How does a small helical protein cover a greasy surface while also satisfying the charged and polar groups scattered around it? That was the problem posed by this site on a globin domain-containing protein from Actinoallomurus.

Here is the target sequence: MDAQRLKDNFAQVADHGMEVADYFYADLFQGNPGYRSLFPASMARQQKVLLEALAQIVAWVDNTEELVPYLQQLGRRHQGFGITAEHYAEVGGSLIATLRYFSGDSWSPELEKDWAAAYGVVSEVMLTAGSEG

And here is the starting binder, 81 residues long: SRREIKREMIEEARELIRLLRRKARERDGEEEREDMAMLDFYESKVDEIEARDEENAEEDAALLGILMMPLITTLIALISQ

Computed backbone of the complex, before any changes:
């Protein structure tokens, strides 16, 4: 994973503002219509927290000594239940689609690998915090 | 059992909401109100799912798993502030 390339890409994508979060949730709900009723009628706050969460992960992506413990603190779940690799894969797919869309011509197979690796660290830590799955 | 899985996921979701409420109270004014309203909504969804018939337990567990994602996303955002 090339952390600087990933950070530069996120800065470009984030310049689009709330449209990024809007696209992400639209893509997620298009692929999973049943998810929509689990979210508030107004998505404004959830969109904002998505962007803030991504910014935090990106800020720490090249400092795994801080990133992994941070994610472990966040990623506790009951062992063997609930959040599965399949759920993380669905969210990751919508994230990649969103980054690709706003990156346009700057998108590359290398960037896709960078984001897949970063998301993979997040999902792996969260799937294994307090359990093995 | 599917019912045990649902119950345990409800407990996890409520614990996460409780943590998020603590984080939200550390913030000022309008942001606190916005976060608390969002958390009230997610808690009401947990309550609705808990009240559904046990015949739906497998589907309910899947819904709770999906609900955990916005809660975790919110935690990442709030703990950084």
């Amino acid at each position: 994973m090339d952390a600087q390339r990933l950070k530069d890409n996120f800065a470009q994508v984030a310049d689009h503002g709330m449209e990024v979060a809007d696209y992400f949730y639209a893509d997620l709900f298009q692929g999973n219509p049943g998810y929509r009723s689990l979210f508030p009628a107004s998505m404004a706050r959830q969109q904002k927290v998505l962007l803030e969460a991504l910014a935090q992960i990106v800020a720490w992506v090249d400092n795994t000594e801080e990133l992994v413990p941070y994610l472990q603190q966040l990623g506790r779940r009951h062992q063997g239940f609930g959040i599965t690799a399949e759920h993380y894969a669905e969210v990751g797919g919508s994230l990649i689609a969103t980054l690709r869309y706003f990156s346009g011509d700057s998108w590359s197979p290398e960037l896709e690998k960078d984001w897949a690796a970063a998301y993979g660290v997040v999902s792996e830590v969260m799937l294994t915090a307090g359990s093995e799955g | 059992s599917r019912r045990e899985i649902k119950r345990e996921m409800i407990e996890e979701a409520r614990e996460l909401i409780r943590l998020l409420r603590r984080k939200a109270r550390e913030r000022d004014g309008e942001e606190e109100r916005e976060d608390m309203a969002m958390l009230d909504f997610y808690e009401s969804k947990v309550d609705e799912i808990e009240a559904r018939d046990e015949e739906n337990a497998e589907e309910d567990a899947a819904l709770l798993g999906i609900l955990m994602m916005p809660l975790i996303t919110t935690l990442i955002a709030l703990i950084s502030q």

Every structure, and every call on whether binding rose, fell or held, came from computation rather than measurement. Each trial mutated the running best binder, and only predicted improvements were carried forward.

The first trial changed alanine 57 to aspartate, at a third-helix position with no lasting target contact. The binder was predicted to bind about as strongly as before. Aspartate found no partner either, which probably explained the indifference.

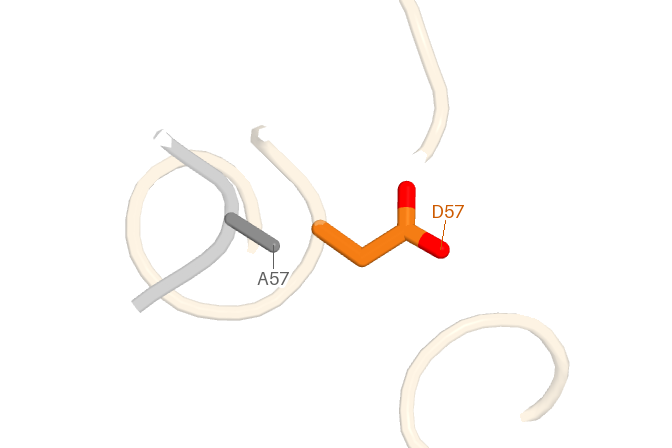
Alanine 57 to aspartate, with the old side chain gray and the new orange; target residues, blue elsewhere, are too distant to appear. In every panel, a dashed line is a polar contact in that particular model; the text counts only contacts that most of the models share.

Next came glutamate 8 to arginine, where the first helix rested against target Phe81. The predicted call was no real change. Arginine let go of Phe81, suggesting that this contact contributed little.

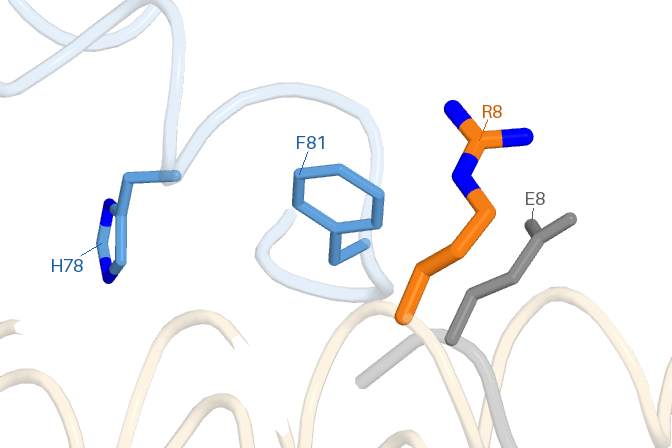
Glutamate 8 to arginine, near target His78 and Phe81.

Trial three combined phenylalanine 41 to methionine with tyrosine 42 to isoleucine. Both second-helix rings lay against target Phe39 and Pro40; Phe41 also touched target Leu38, and Tyr42 hydrogen-bonded to target Gln46. The computed verdict was much weaker binding. Methionine retained Phe39 and Pro40, but isoleucine held nothing steadily, and the binder shifted. The rings together probably helped seat this helix.

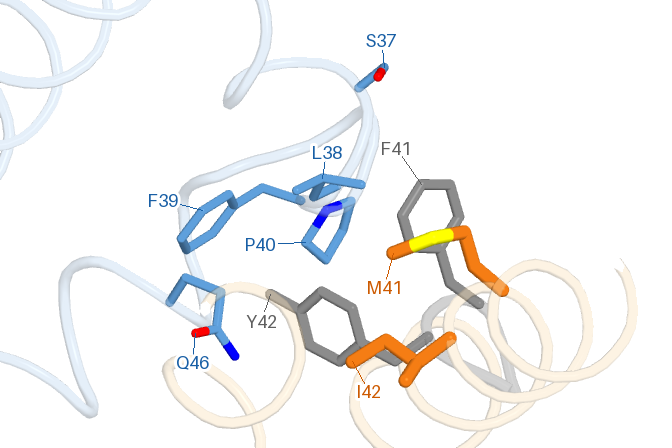
Phenylalanine 41 to methionine and tyrosine 42 to isoleucine, with target Phe39, Pro40 and Gln46.

Trial four paired tyrosine 42 to phenylalanine, removing the hydroxyl near target Gln46, with isoleucine 79 to arginine, where the third helix met target Tyr70 and Leu74. Following these mutations, the binder was expected to bind more weakly. Phenylalanine still packed but lost the hydrogen bond, while arginine traded Leu74 for a salt bridge to target Glu66. Either loss could have been responsible.

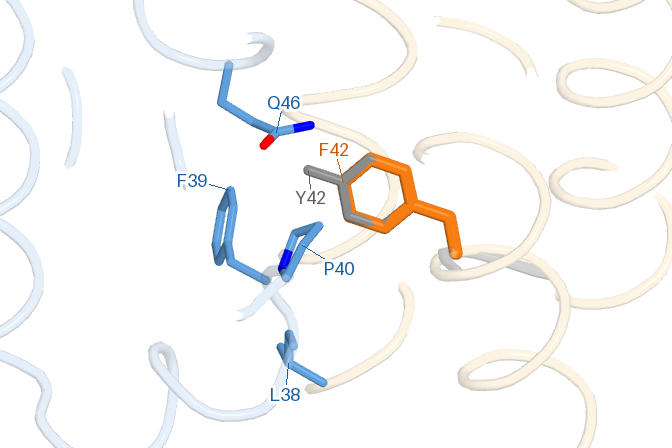
Tyrosine 42 to phenylalanine, beside target Phe39, Pro40 and Gln46.

Then came glutamate 8 to alanine, shortening the side chain that touched target Phe81. The prediction was essentially unchanged binding. Alanine made no stable contact, so this interaction again seemed dispensable.

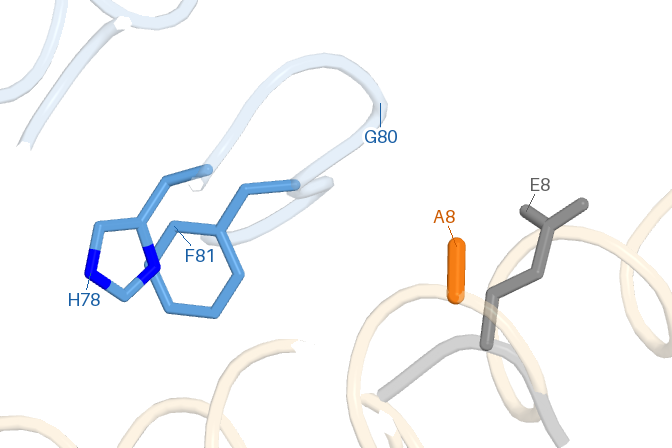
Glutamate 8 to alanine, near target His78, Gly80 and Phe81.

Trial six changed methionine 38 to leucine and proline 70 to alanine. The methionine had touched target Arg45 and Gln46, and the proline target Phe39. Predicted binding improved, making this the running best. Leucine lay against target Pro40 and Arg45, alanine kept Phe39, and the backbone of binder Ala62 gained a hydrogen bond to target His87. Removing a proline may have relaxed the third helix, though neither mutation was tested alone.

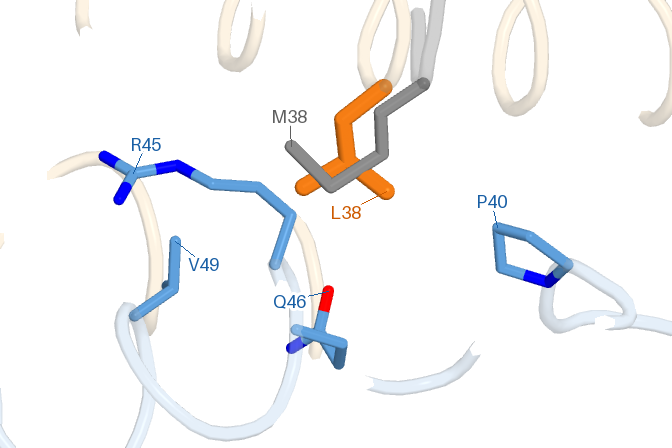
Methionine 38 to leucine, with target Pro40, Arg45 and Gln46.

Trial seven brought leucine 16 to tyrosine, glutamate 31 to tryptophan, phenylalanine 41 to aspartate and methionine 69 to valine. Binder Leu16 had grazed target Leu74, Glu31 had no steady partner, Phe41 covered target Leu38 through Pro40, and Met69 nestled among target Ile83, His87, Tyr88 and Val91. This binder was predicted to bind far more weakly. It could not be placed reliably, so no contacts could explain the result, though putting a charge against a nonpolar patch was one plausible cause.

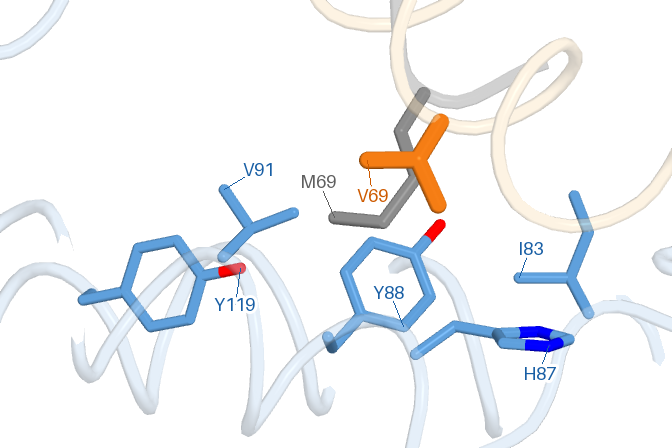
Methionine 69 to valine, with target Ile83, His87, Tyr88 and Val91.

Next was leucine 19 to glutamate, at a first-helix position that only brushed target Tyr70. The computed call was stronger binding, and the mutation was kept. Glutamate formed a salt bridge with target Arg77, apparently giving an underused position a complementary partner.

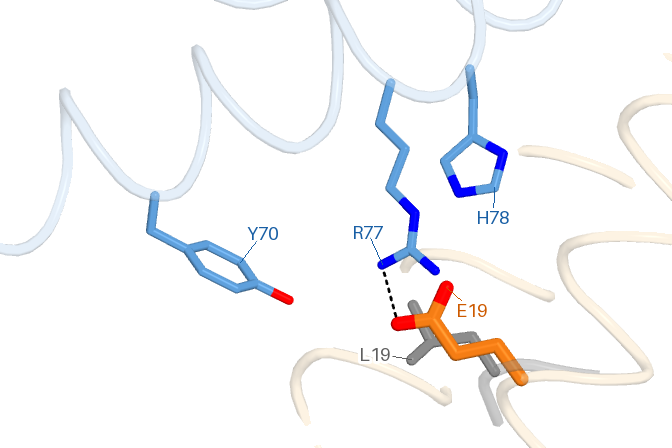
Leucine 19 to glutamate, near target Tyr70, Arg77 and His78.

Trial nine changed isoleucine 76 to glutamate and alanine 77 to arginine. The isoleucine had contacted target Ala53, Gln56 and Ile57, and the alanine target Val49, Glu52 and Ala53. Modelled binding worsened sharply. Glutamate left its predecessor's partners for target Leu74, while arginine kept Val49 but approached the like-charged target Arg45. This largely nonpolar stretch seemed poorly suited to these charges.

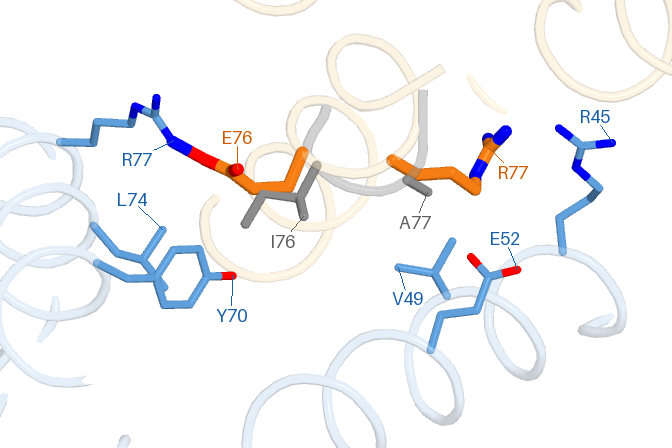
Isoleucine 76 to glutamate and alanine 77 to arginine, with the old binder overlaid on the new pose near target Arg45, Val49 and Leu74.

Trial ten took phenylalanine 41 to histidine, over target Leu38, Phe39 and Pro40. Afterwards the binder was expected to bind about as well, so the running best stood. Histidine stayed against Phe39 and Pro40 and hydrogen-bonded to the target backbone at Leu38 and Phe39, perhaps offsetting its greater polarity.

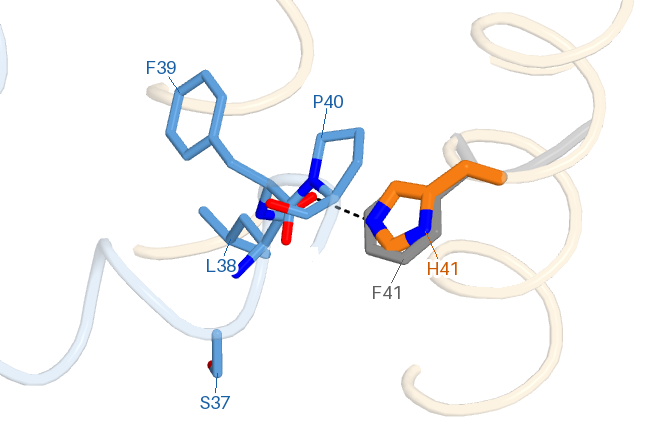
Phenylalanine 41 to histidine, beside target Leu38, Phe39 and Pro40.

Trial eleven combined glutamate 19 to arginine, tyrosine 42 to phenylalanine, lysine 45 to glycine and alanine 61 to glutamate. On the target, the original residues had respectively paired with Arg77, bonded to Gln46, bonded to the Ser37 backbone and skimmed His87. The prediction was greatly reduced binding. Arginine now faced a like charge, the hydrogen bonds vanished, and the new glutamate still only skimmed His87. Several polar losses may have added up, and glycine may also have loosened the second helix.

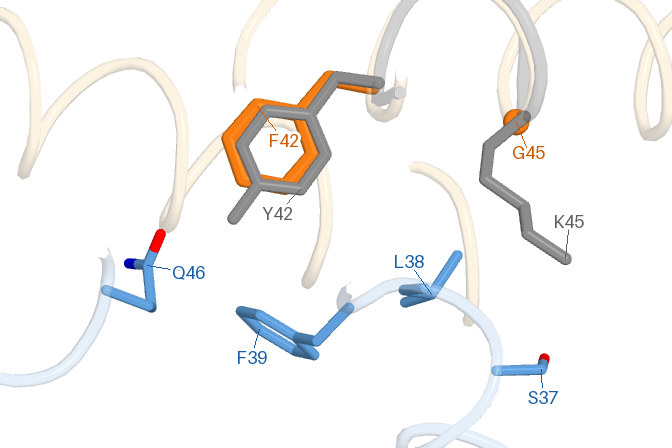
Tyrosine 42 to phenylalanine and lysine 45 to glycine, with target Ser37, Phe39 and Gln46.

Then came methionine 68 to tyrosine, where the third helix leaned on target Phe81 and Ile83. The computed verdict was weaker binding. Tyrosine kept only Ile83, and binder Ile72 lost Phe81 too, suggesting that the rigid ring fitted this space poorly.

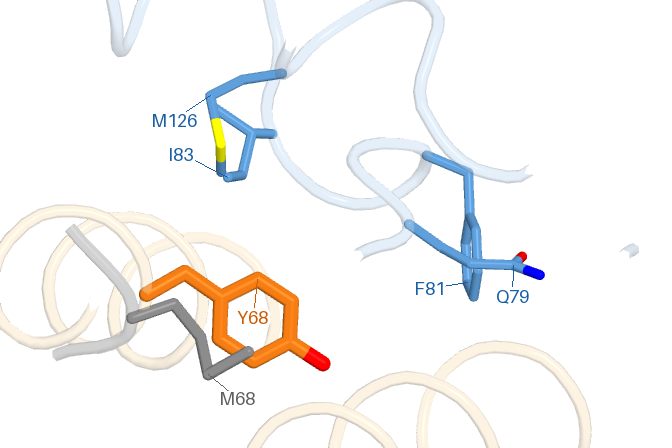
Methionine 68 to tyrosine, near target Phe81, Ile83 and Met126.

Trial thirteen changed methionine 9 to phenylalanine, against target Gly82, and isoleucine 66 to leucine, among target Tyr35, Leu38, Phe39 and His87. With these mutations, the binder was predicted to hold less tightly. Phenylalanine retained Gly82, while leucine lost only His87. Side-chain shape may have mattered, but so small a contact change left the cause uncertain.

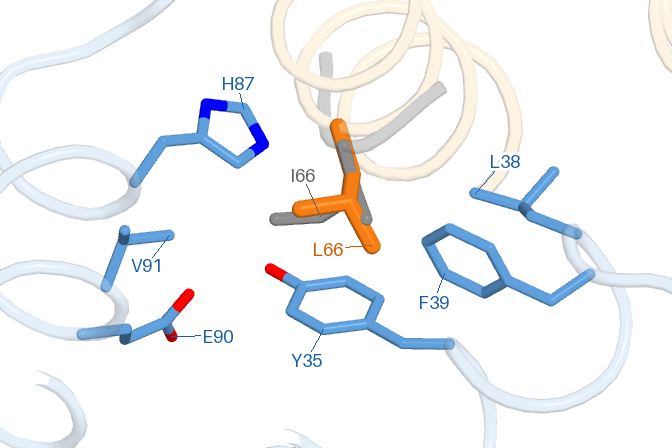
Isoleucine 66 to leucine, among target Tyr35, Leu38, Phe39 and His87.

Next was lysine 45 to tyrosine, replacing the second-helix residue that hydrogen-bonded to the target's Ser37 backbone. The predicted call was reduced binding. Tyrosine bonded to Ser37 and touched target Leu38, but binder Tyr42 and Ile66 both lost target Phe39. Accommodating the ring probably disturbed its neighbours.

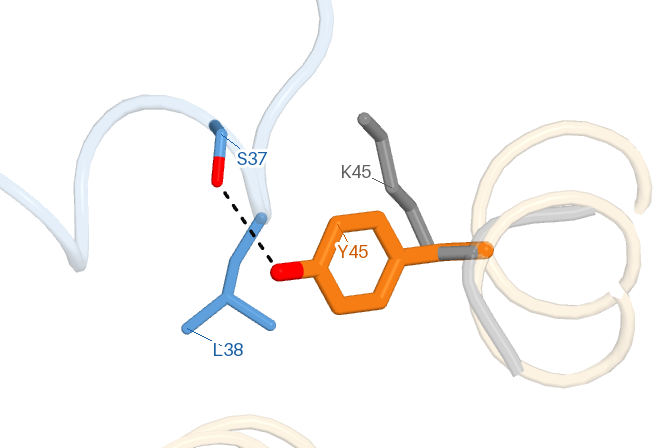
Lysine 45 to tyrosine, beside target Ser37 and Leu38.

Trial fifteen combined glutamate 34 to glutamine, isoleucine 66 to aspartate, isoleucine 76 to tryptophan and serine 80 to arginine. Their respective target partners had been Arg45, the cluster around Tyr35, the patch around Ile57, and Gln56. Computed binding fell steeply. The binder shifted: glutamine scarcely reached Arg45, aspartate bonded to target His87 but lost Tyr35 and Phe39, and tryptophan and arginine both met target Tyr70. Added charge and bulk likely disrupted the third helix's fit, with no single culprit identifiable.

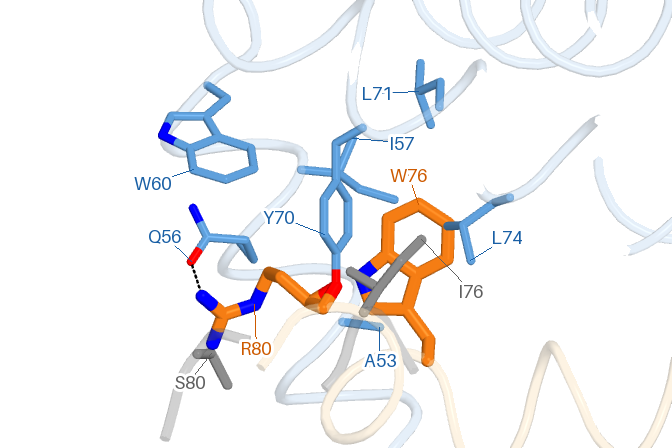
Isoleucine 76 to tryptophan and serine 80 to arginine, with target Ala53, Gln56, Ile57 and Tyr70.

Trial sixteen took glutamate 12 to serine, where the first helix touched and hydrogen-bonded to target His78. The binder was expected to bind much as before. Serine kept the contact without the bond, which therefore seemed to add little.

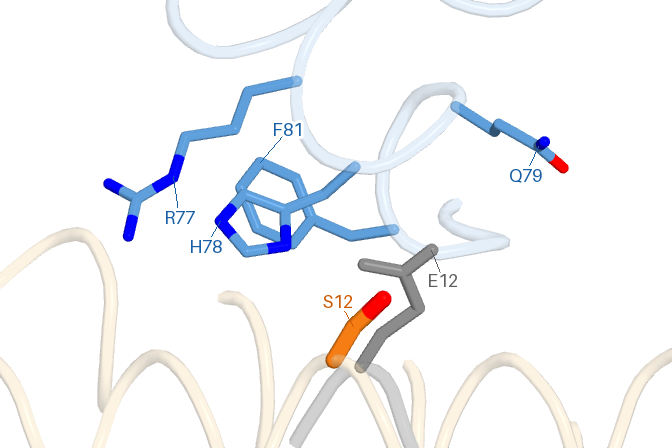
Glutamate 12 to serine, near target Arg77, His78 and Phe81.

Trial seventeen joined phenylalanine 41 to histidine with alanine 62 to lysine, methionine 68 to leucine and isoleucine 72 to leucine. Binder Phe41 had covered target Leu38 through Pro40, and Ala62 bonded through its backbone to target His87. Met68 and Ile72 touched target Phe81, with Met68 also reaching target Ile83. The prediction was enhanced binding, and this became the running best.

Lysine kept the backbone bond, lay along target Tyr35 and formed a salt bridge with target Glu90. Histidine bonded to the target's Leu38 backbone and the leucines preserved their predecessors' contacts, although binder Glu19 lost its salt bridge. Since histidine alone had been neutral, lysine was an attractive explanation, but its effect was never isolated.

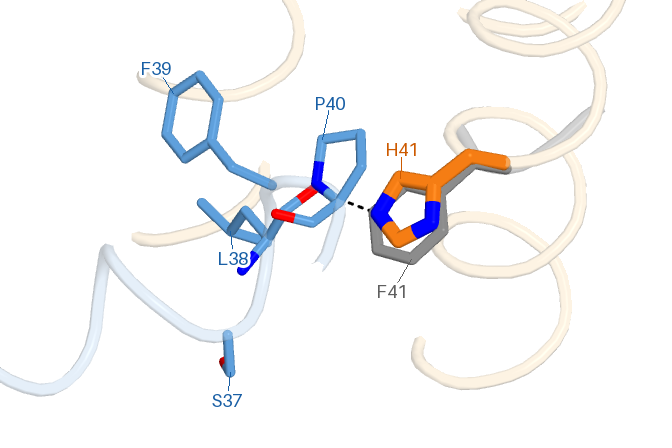
Phenylalanine 41 to histidine, with target Ser37 through Pro40.

Trial eighteen changed leucine 16 to phenylalanine and leucine 68 to methionine. Both had touched target Phe81, and Leu68 also target Ile83. Predicted binding held steady, so neither mutation was kept. Phenylalanine added target His78, methionine kept the same partners, and binder Glu19 regained target Arg77. Binder Glu12 and Leu72 lost Phe81, however, so gains and losses may have cancelled.

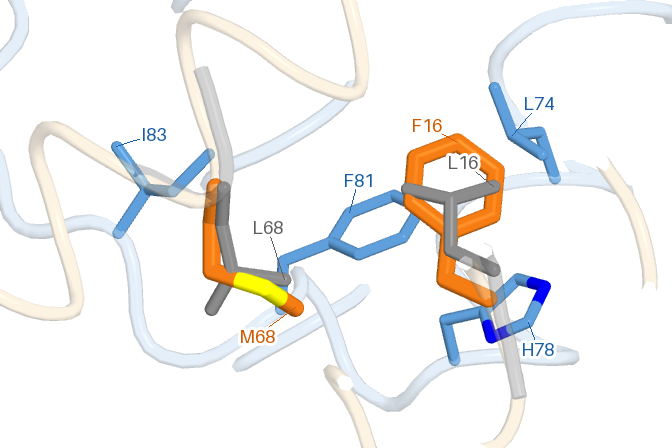
Leucine 16 to phenylalanine and leucine 68 to methionine, near target His78, Phe81 and Ile83.

The best design overall thus came from trial seventeen, and was predicted to bind far better than the start, with a confidently modelled interface. Its new residues were Glu19, Leu38, His41, Lys62, Leu68, Ala70 and Leu72.

Here is its sequence: SRREIKREMIEEARELIRELRRKARERDGEEEREDMALLDHYESKVDEIEARDEENAEEDAKLLGILLMALLTTLIALISQ

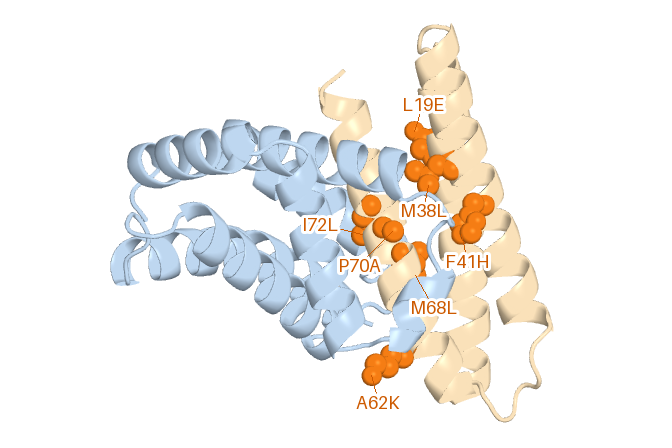
The whole final complex, with the target pale blue, the binder pale orange and the mutated side chains as orange spheres.

So what did this target want from a binder? The predictions favored a largely aliphatic face on the third helix: isoleucine at 66, 76 and 79, methionine at 69, leucine or methionine at 68, and alanine at 70 and 77. On the second helix, they favored leucine at 38, a phenylalanine or histidine ring at 41, tyrosine at 42 bonding to target Gln46, and lysine at 45 reaching the target backbone. Around that core, they favored complementary charges, with glutamate at 19 near target Arg77 and possibly lysine at 62 beside target Glu90. Binder positions 8, 12 and 57 tolerated the substitutions tried.

The predictions disfavored tyrosine at 45 or 68, and designs that stripped the rings from 41 and 42, put charges into the nonpolar face, or brought arginine near the target's own arginines. Many of these preferences came from combined mutations, so they said more about each patch than about any one residue.